Designing a minibinder against a nucleoside 2-deoxyribosyltransferase

The starting design is a 70-residue minibinder that lays two helices against a largely helical face of its target, the nucleoside 2-deoxyribosyltransferase from the Parcubacteria group. All structures here come from models, and their effects on binding are predicted rather than measured.

Target sequence: MKIYLSYKFTGEKRTVLKTDLNAIIHTLEAADHTVFCAFQQEGLFQQHHYTAKQIIDSSLPHLRAADILLAYIKSNDKSEGMLLEIGYAYALKKPIYAAIRQGVATRYISTMANQVIRYKSLKQLQSQLSALSPLV

Starting binder sequence: DEEDEEEEEEFLLILLAIFLVVFMMKLEEASESDLTEGEEKEIFREAFEEAEKIVREIAERAEEEEEEEQ

The two are predicted to dock like this:
């Protein structure tokens, strides 16, 4: 599948986020998925001081081409970029998978998701993502 | 209350995102023909109405799910 990986940038240390996303991307690529993640182009976005809205607007074509949106949610802190991406995916009728850490509460995201994946650790999430299949 | 303000902000962001996509899709469907100014305004109105309905349905489901968890 072509997977649009959505992630929460605010409230996270950059190095921890990079490590998490690289592990997720590696796991998905090992299962023969193709992953788009705006974080891989972070240097360009930060060099130009992009807002969350500008990052989403630049990513919309990739989301339209993707088979699913996968949201990686690690904490209760909100992200404007992730909310916009999820709203875009919902309007496009793009399947939304929400990987939500155990104990994290969401208001609209879990309702909008077609599938919620609860996990306690990144390693457990990677195991679940290795078995990820298309909804049809 | 700050929680209420955050919820309103999330609602508006989701509405904006859905509206922009619905509007873009309707314009693309119509792009095979020349559009008058009136036709564009009608597409804008239709996209806003559709987006507002979608977000309202999401909010209702979220409230129902929240009540079930309590």
């Amino acid at each position: 599948m072509k997977i649009y990986l959505s992630y929460k940038f605010t409230g996270e240390k950059r190095t921890v986020l990079k490590t998490d996303l690289n592990a997720i991307i590696h796991t998905l690529e090992a299962a023969d998925h193709t992953v788009f993640c705006a974080f891989q182009q972070e240097g360009l976005f930060q060099q130009h001081h992009y807002t969350a809205k500008q990052i989403i607007d630049s990513s919309l074509p990739h989301l339209r081409a993707a088979d699913i949106l996968l949201a990686y949610i690690k904490s209760n802190d909100k992200s404007e970029g992730m909310l916009l991406e999820i709203g875009y995916a919902y309007a496009l009728k793009k399947p939304i998978y929400a990987a939500i850490r155990q104990g994290v509460a969401t208001r609209y995201i879990s309702t909008m998701a077609n599938q919620v994946i609860r996990y306690k650790s990144l390693k457990q999430l990677q195991s679940q993502l290795s078995a990820l299949s298309p909804l049809v | 209350d700050e929680e209420d303000e955050e919820e309103e902000e999330e609602f508006l962001l989701i509405l904006l995102a859905i509206f922009l996509v619905v509007f873009m899709m309707k314009l693309e469907e119509a792009s095979e023909s020349d559009l008058t100014e009136g036709e564009e305004k009608e597409i804008f109105r239709e996209a806003f109405e559709e987006a507002e309905k979608i977000v309202r349905e999401i909010a209702e489901r979220a409230e129902e799910e929240e009540e079930e968890e309590q």

On the binder's first helix, Ile14, Ala17, Ile18 and Val21 cover a mostly nonpolar target patch that includes Leu84, Gly87, Tyr88, Ala91 and Met112. To either side, binder Glu7 and Glu28 form salt bridges with target Arg107 and Arg64. The second helix rests against target Tyr90, Thr111 and Met112. Each trial makes substitutions in the parent, the best binder so far, and is compared with it.

Trial 1. What happens with Glu28→Ile and Ala59→Lys?

Prediction: The pair is strongly deleterious. Isoleucine cannot keep the salt bridge to target Arg64, and lysine puts a long, charged chain where alanine grazed target Tyr108. The variant has no reliable modelled placement, so the cause stays uncertain.

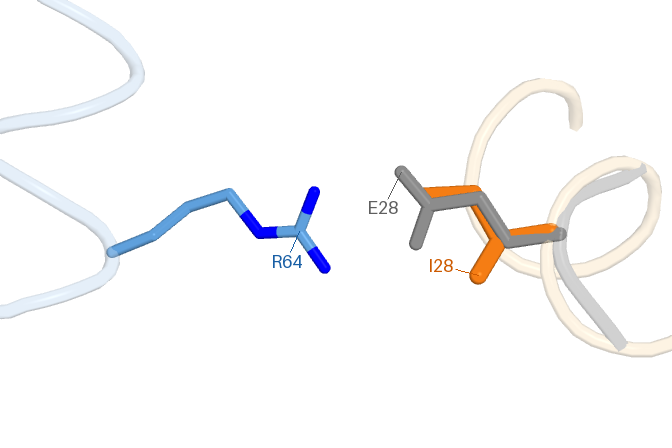
Glu28→Ile near target Arg64, with the variant laid onto the parent's pose, the old side chain gray, the new one orange and target residues blue. The close-ups each come from a single predicted structure, whose polar contacts are dashed; the text counts only contacts that most of the models share.

Trial 2. How does the binder fare with Glu7→Leu, Ala17→Leu, Ala59→Met and Ala62→Ser?

Prediction: It scores far below the parent, again without a dependable pose. Leu7 gives up the charge that paired with target Arg107. Ala17 sat against target Leu84, Gly87 and Tyr88, where leucine may not fit, though any of the substitutions could contribute.

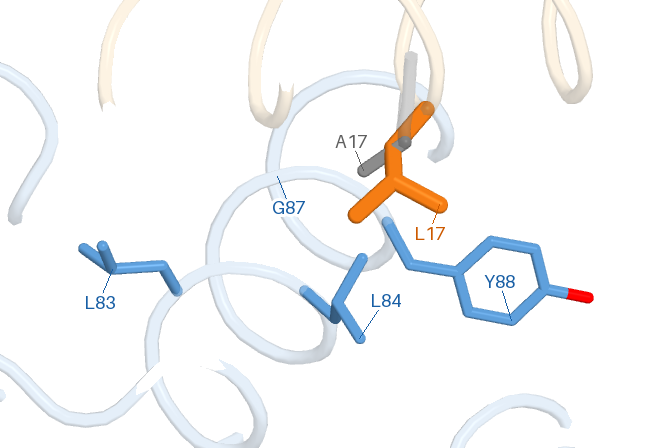
Ala17→Leu beside target Leu83, Leu84, Gly87 and Tyr88.

Trial 3. What do Leu20→Met and Met24→Arg do?

Prediction: Together they are beneficial, and the variant becomes the parent. Leu20 only brushed target Tyr88, whereas flexible methionine settles against both that ring and target Lys53. Arg24 trades methionine's contacts with target Leu60 and Arg64 for a salt bridge to target Asp57. Either could account for the gain. Meanwhile, the salt bridge with target Lys78 passes from binder Glu10 to Glu9.

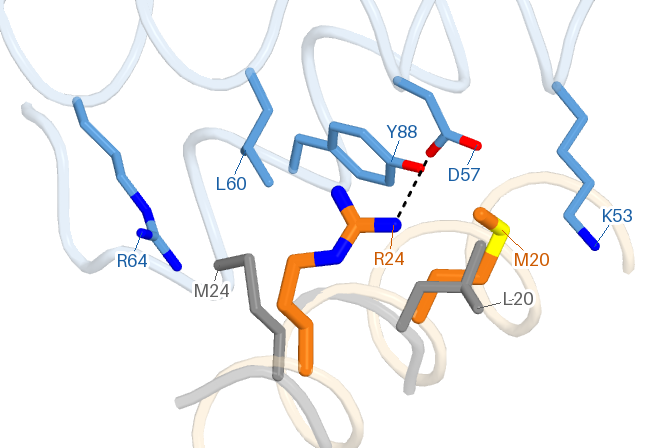
Met24→Arg and Leu20→Met with target Lys53, Asp57, Leu60, Arg64 and Tyr88.

Trial 4. What follows from Leu13→Val and Ala17→Ile?

Prediction: The variant falls far below the parent. Leu13 lay against target Glu80, Leu83 and Leu84, and the new design cannot be placed with confidence. Both new side chains branch close to the backbone, which is awkward in a tightly packed helix. This is also the second large drop involving a bigger residue at binder position 17, hinting at limited room.

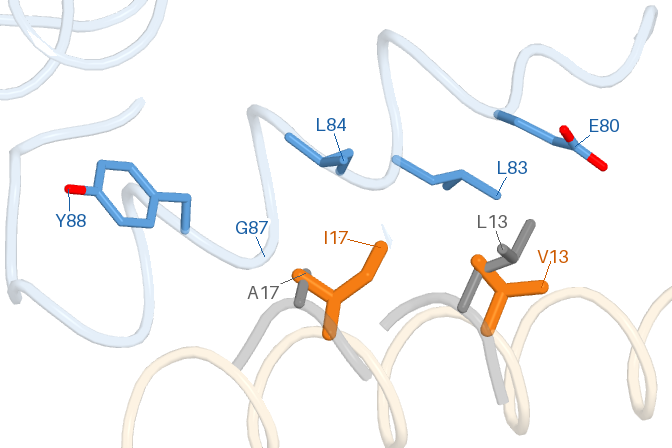
Ala17→Ile and Leu13→Val with target Glu80, Leu83, Leu84, Gly87 and Tyr88.

Trial 5. And Ala17→Gly on its own?

Prediction: It scores above the parent and is kept. Glycine hardly reaches target Leu84, Gly87 and Tyr88, but its neighbours gain contacts: binder Leu16 with target Leu84, Met20 with target Leu60, and Arg24 with target Arg64. Removing the methyl group probably lets the helix settle closer, outweighing glycine's usual cost to helix stability. Binder Glu28 loses its salt bridge, so that pairing appears dispensable.

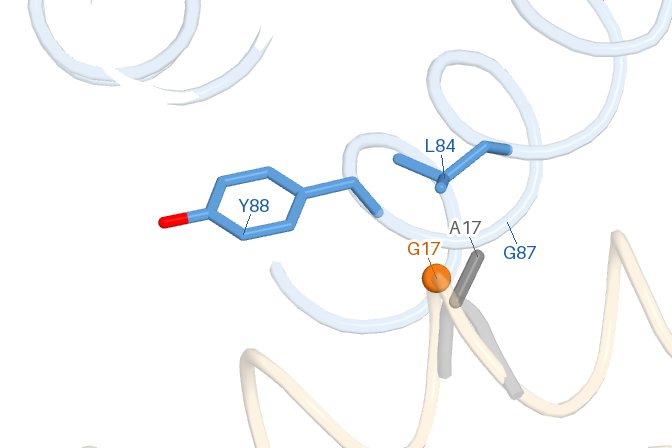
Ala17→Gly facing target Leu84, Gly87 and Tyr88.

Trial 6. Does Met25→Glu make a difference?

Prediction: It is neutral, and the parent stays. Methionine only skimmed target Leu92, and glutamate makes no lasting contact. There seems to be little to lose at this edge.

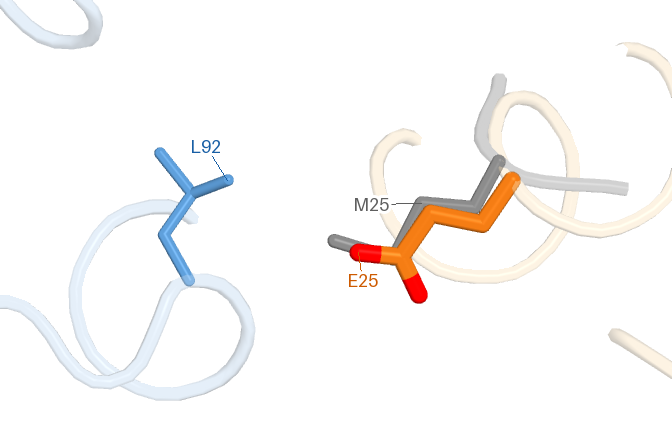
Met25→Glu near target Leu92.

Trial 7. How do Leu13→Ala, Lys53→Arg and Ala62→Val compare with the parent?

Prediction: The set is beneficial, and all three carry forward. Ala13 keeps leucine's contacts with target Glu80 and Leu83 using less bulk. Val62 adds target Tyr108 to the Arg107 and Thr111 that alanine touched, and binder Glu7 now hydrogen-bonds to the same tyrosine. Binder position 53 stays clear of the target. A snugger fit is plausible, but no single substitution can take the credit.

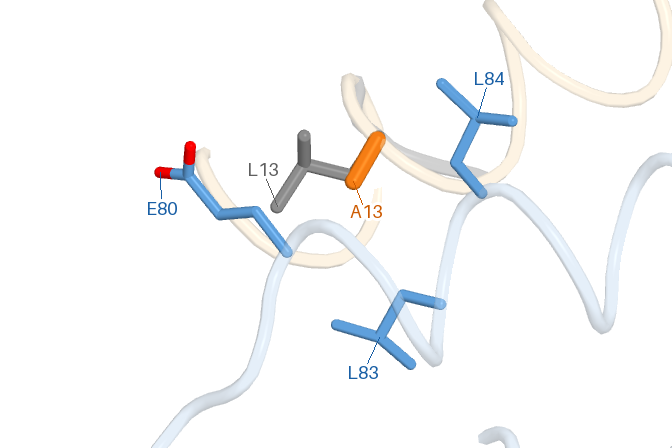
Leu13→Ala with target Glu80, Leu83 and Leu84.

Trial 8. What comes of Asp1→Ser, Glu7→Asp, Val21→Ala and Glu57→Arg?

Prediction: This variant scores above the parent and replaces it. Asp7 holds the salt bridge to target Arg107 but lets go of Tyr108. Ala21 still meets target Tyr88 and Leu92 while leaving Ala91, and binder Met25 now rests on target Leu92. Binder positions 1 and 57 make no stable contact. Trimming position 21 may allow a closer approach, though the contacts do not settle the matter.

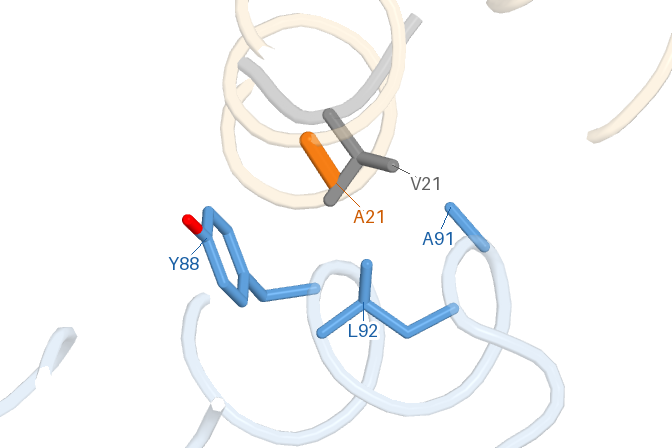
Val21→Ala with target Tyr88, Ala91 and Leu92.

Trial 9. What about Glu10→Gly, Ala13→Asp, Ala59→Gln and Arg61→Lys?

Prediction: The combination is deleterious. Gly10 gives up most of glutamate's packing against target Leu83 and Tyr108. Asp13 places a negative charge against target Glu80 and nonpolar Leu83, probably a poor match for both. Lys61 still touches target Thr111 but lacks arginine's hydrogen bonds to that residue's backbone and to Tyr90. Gln59 stays on target Tyr108, as alanine did.

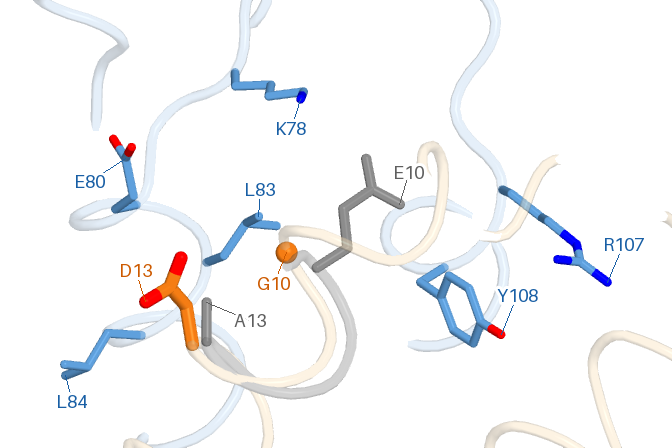
Ala13→Asp and Glu10→Gly with target Lys78, Glu80, Leu83, Leu84, Arg107 and Tyr108.

Trial 10. What is the effect of Phe11→Trp, Val22→Tyr, Met25→Tyr and Ile58→Trp?

Prediction: The effect is strongly deleterious. No trustworthy pose emerges. Ile58 was nestled among target Tyr90, Tyr108 and Met112, where tryptophan may be too large. The other positions lay by target Tyr108, Ala91 and Leu92, and larger rings there could add to the crowding.

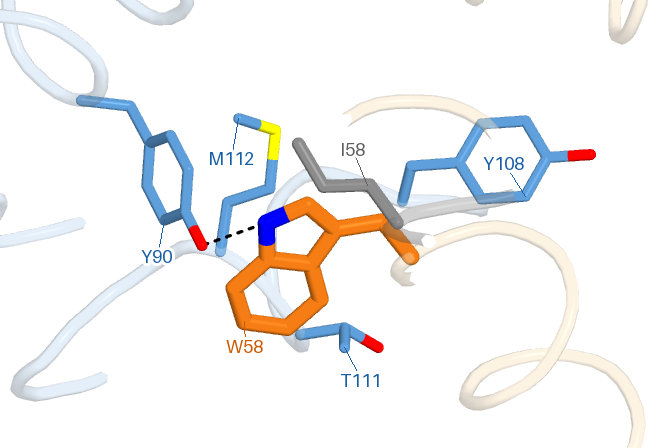
Ile58→Trp with target Tyr90, Tyr108, Thr111 and Met112.

Trial 11. Where do Phe11→Leu, Asp34→Ser and Phe48→Tyr leave the design?

Prediction: They leave it about level with the parent and are not kept. Leu11 presses on target Tyr108, which phenylalanine only grazed, but binder Ile58 loses its contact with that ring. Binder positions 34 and 48 remain away from the target.

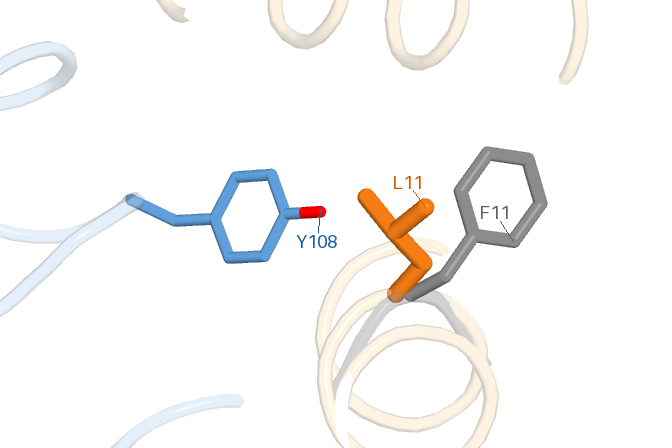
Phe11→Leu beside target Tyr108.

Trial 12. How do Asp7→Glu, Glu10→Phe, Ile14→Leu and Arg61→Val turn out?

Prediction: They score below the parent. Glu7 scarcely reaches target Arg107, although glutamate paired with it in earlier designs. Phe10 meets the same target residues as before, Leu83 and Tyr108. Leu14 retains target Met112 but loses Leu83 and Tyr108, suggesting that shape matters as well as hydrophobicity. Val61 cannot make arginine's hydrogen bonds, and binder Ile58 and Glu65 also shed packing.

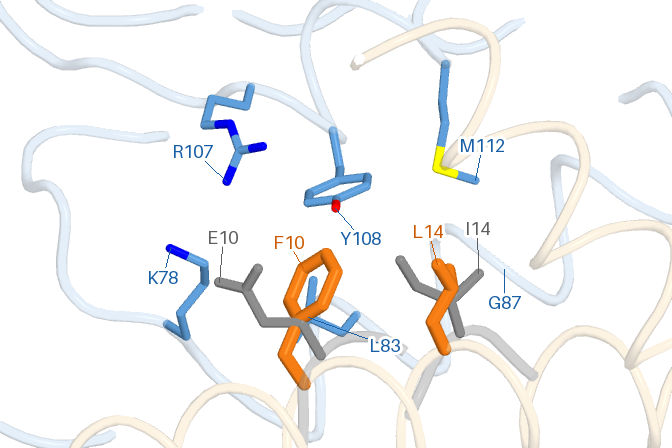
Glu10→Phe and Ile14→Leu with target Lys78, Leu83, Gly87, Arg107, Tyr108 and Met112.

Trial 13. What results from Asp7→Gln, Glu10→Asp, Arg61→Gln and Glu66→Trp?

Prediction: The set is neutral, so the parent stands. Binder positions 7 and 66 both lose salt bridges to target Arg107, though Trp66 still lies against it, and Gln61 loses the hydrogen bonds to target Tyr90 and Thr111. Asp10 keeps its packing and adds a salt bridge to target Lys78. That may compensate, or these polar links may simply be worth little. Either way, losing Arg61 need not explain the drops in trials 9 and 12.

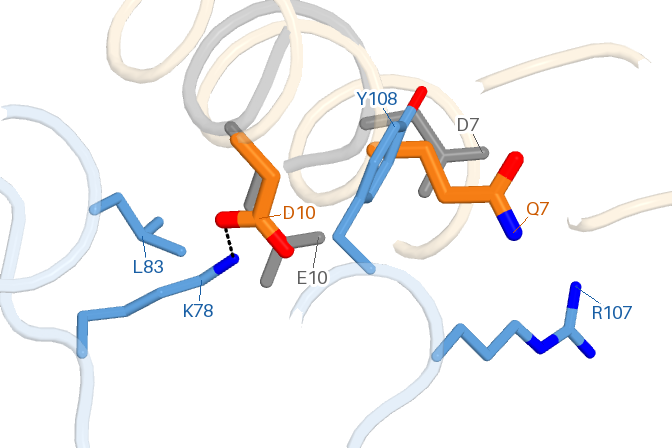
Glu10→Asp and Asp7→Gln with target Lys78, Leu83, Arg107 and Tyr108.

Trial 14. What happens with Glu10→Trp, Met20→Val and Glu66→Gln?

Prediction: The variant scores far below the parent. Trp10 keeps target Leu83 but exchanges Tyr108 for Ile109. The shorter Val20 holds target Tyr88 and loses Leu84, while Gln66 gives up the salt bridge to target Arg107. Binder Arg24 and Glu28 regain salt bridges with target Asp57 and Arg64, yet these do not rescue the design, perhaps because packing counts for more.

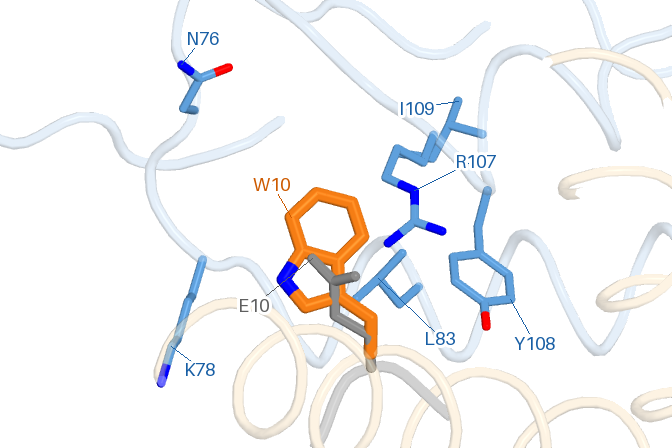
Glu10→Trp with target Asn76, Lys78, Leu83, Arg107, Tyr108 and Ile109.

Trial 15. What does Phe11→Leu do alone?

Prediction: It is neutral and is not adopted. As in trial 11, Leu11 gains target Tyr108 while binder Ile58 loses it, apparently an even trade.

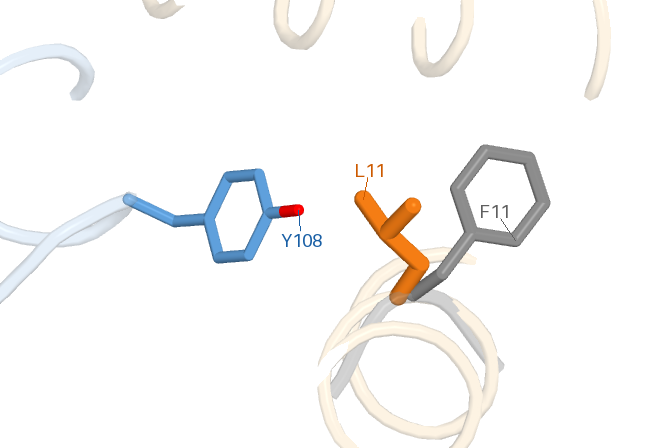
Phe11→Leu next to target Tyr108.

Trial 16. How does the design respond to Ile18→Glu, Arg24→Lys and Glu65→Lys?

Prediction: These substitutions are strongly deleterious. Glu18 occupies isoleucine's place against target Gly87 and Ala91, which offer its charge no partner, so burying it is probably costly. Lys24, like arginine, sits close to the positive target Arg64. Lys65 loses glutamate's hydrogen bond and most of its packing with target Thr111, and binder Ala13 slips off target Glu80.

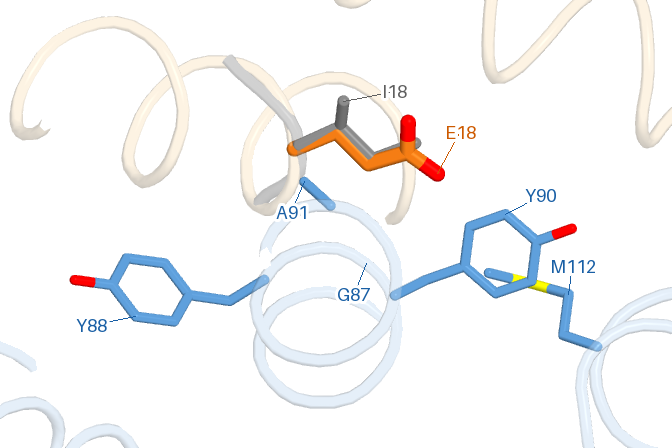
Ile18→Glu with target Gly87, Tyr88, Tyr90, Ala91 and Met112.

Trial 17. What do Ile18→Ser and Met20→Phe bring?

Prediction: A score below the parent's. Ser18 hydrogen-bonds to the backbone of target Gly87 but gives up the nonpolar packing on Gly87 and Ala91. Phe20 meets target Leu84 and Tyr88 just as methionine did. With trial 16, this suggests that binder position 18 prefers a hydrophobic side chain, although it never changes alone.

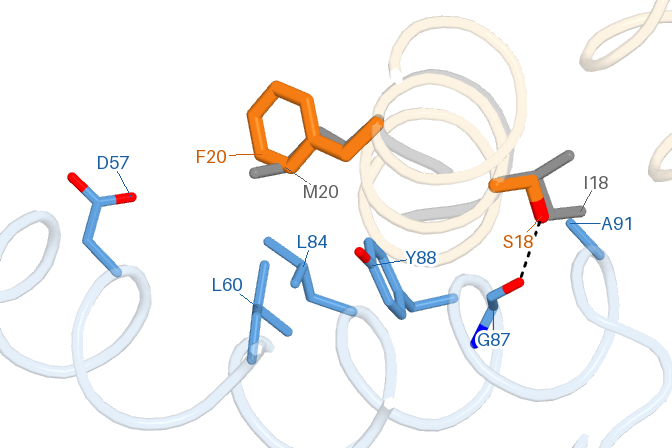
Met20→Phe and Ile18→Ser with target Asp57, Leu60, Leu84, Gly87, Tyr88 and Ala91.

The best design overall is the one from trial 8, combining the substitutions of trials 3, 5, 7 and 8. It is predicted to bind far better than the start, with a confidently modelled interface.

Final binder sequence: SEEDEEDEEEFLAILLGIFMAVFRMKLEEASESDLTEGEEKEIFREAFEEAERIVRRIAERVEEEEEEEQ

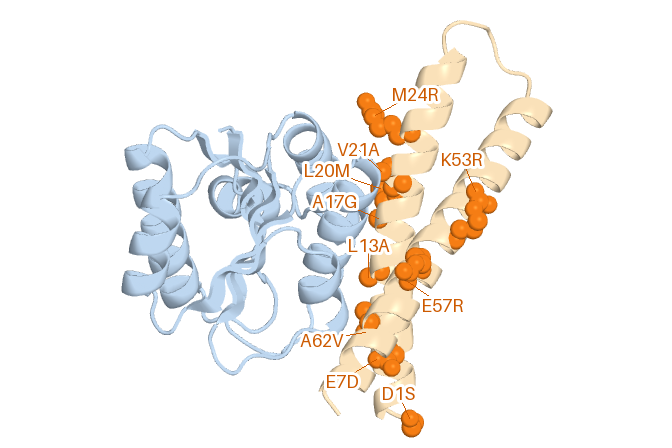
The whole final complex, with the target pale blue, the binder pale orange and side chains that differ from the start as orange spheres.

What does this target want from a binder? The predictions favor a first helix that presents small residues to the target stretch from Glu80 to Leu92: alanine at binder positions 13 and 21, and glycine at 17, the only gain traced to a single substitution. Around these they favor well-fitted nonpolar side chains, with Ile14 on target Leu83, Tyr108 and Met112, Ile18 on target Gly87 and Ala91, and Met20 on target Leu84 and Tyr88. On the second helix, Ile58 and Val62 cover target Tyr90, Tyr108, Thr111 and Met112 between them.

At the rim, the predictions favor an acidic residue at binder position 10, near target Lys78. The polar links from binder Asp7, Arg61 and Glu66 appear replaceable, and Glu65's hydrogen bond to target Thr111 is never tested alone. The changes to avoid, all inferred from combined substitutions, are added bulk at binder positions 17 and 58, aromatic rings at 10, an acid at 13, and polar or charged side chains at 18.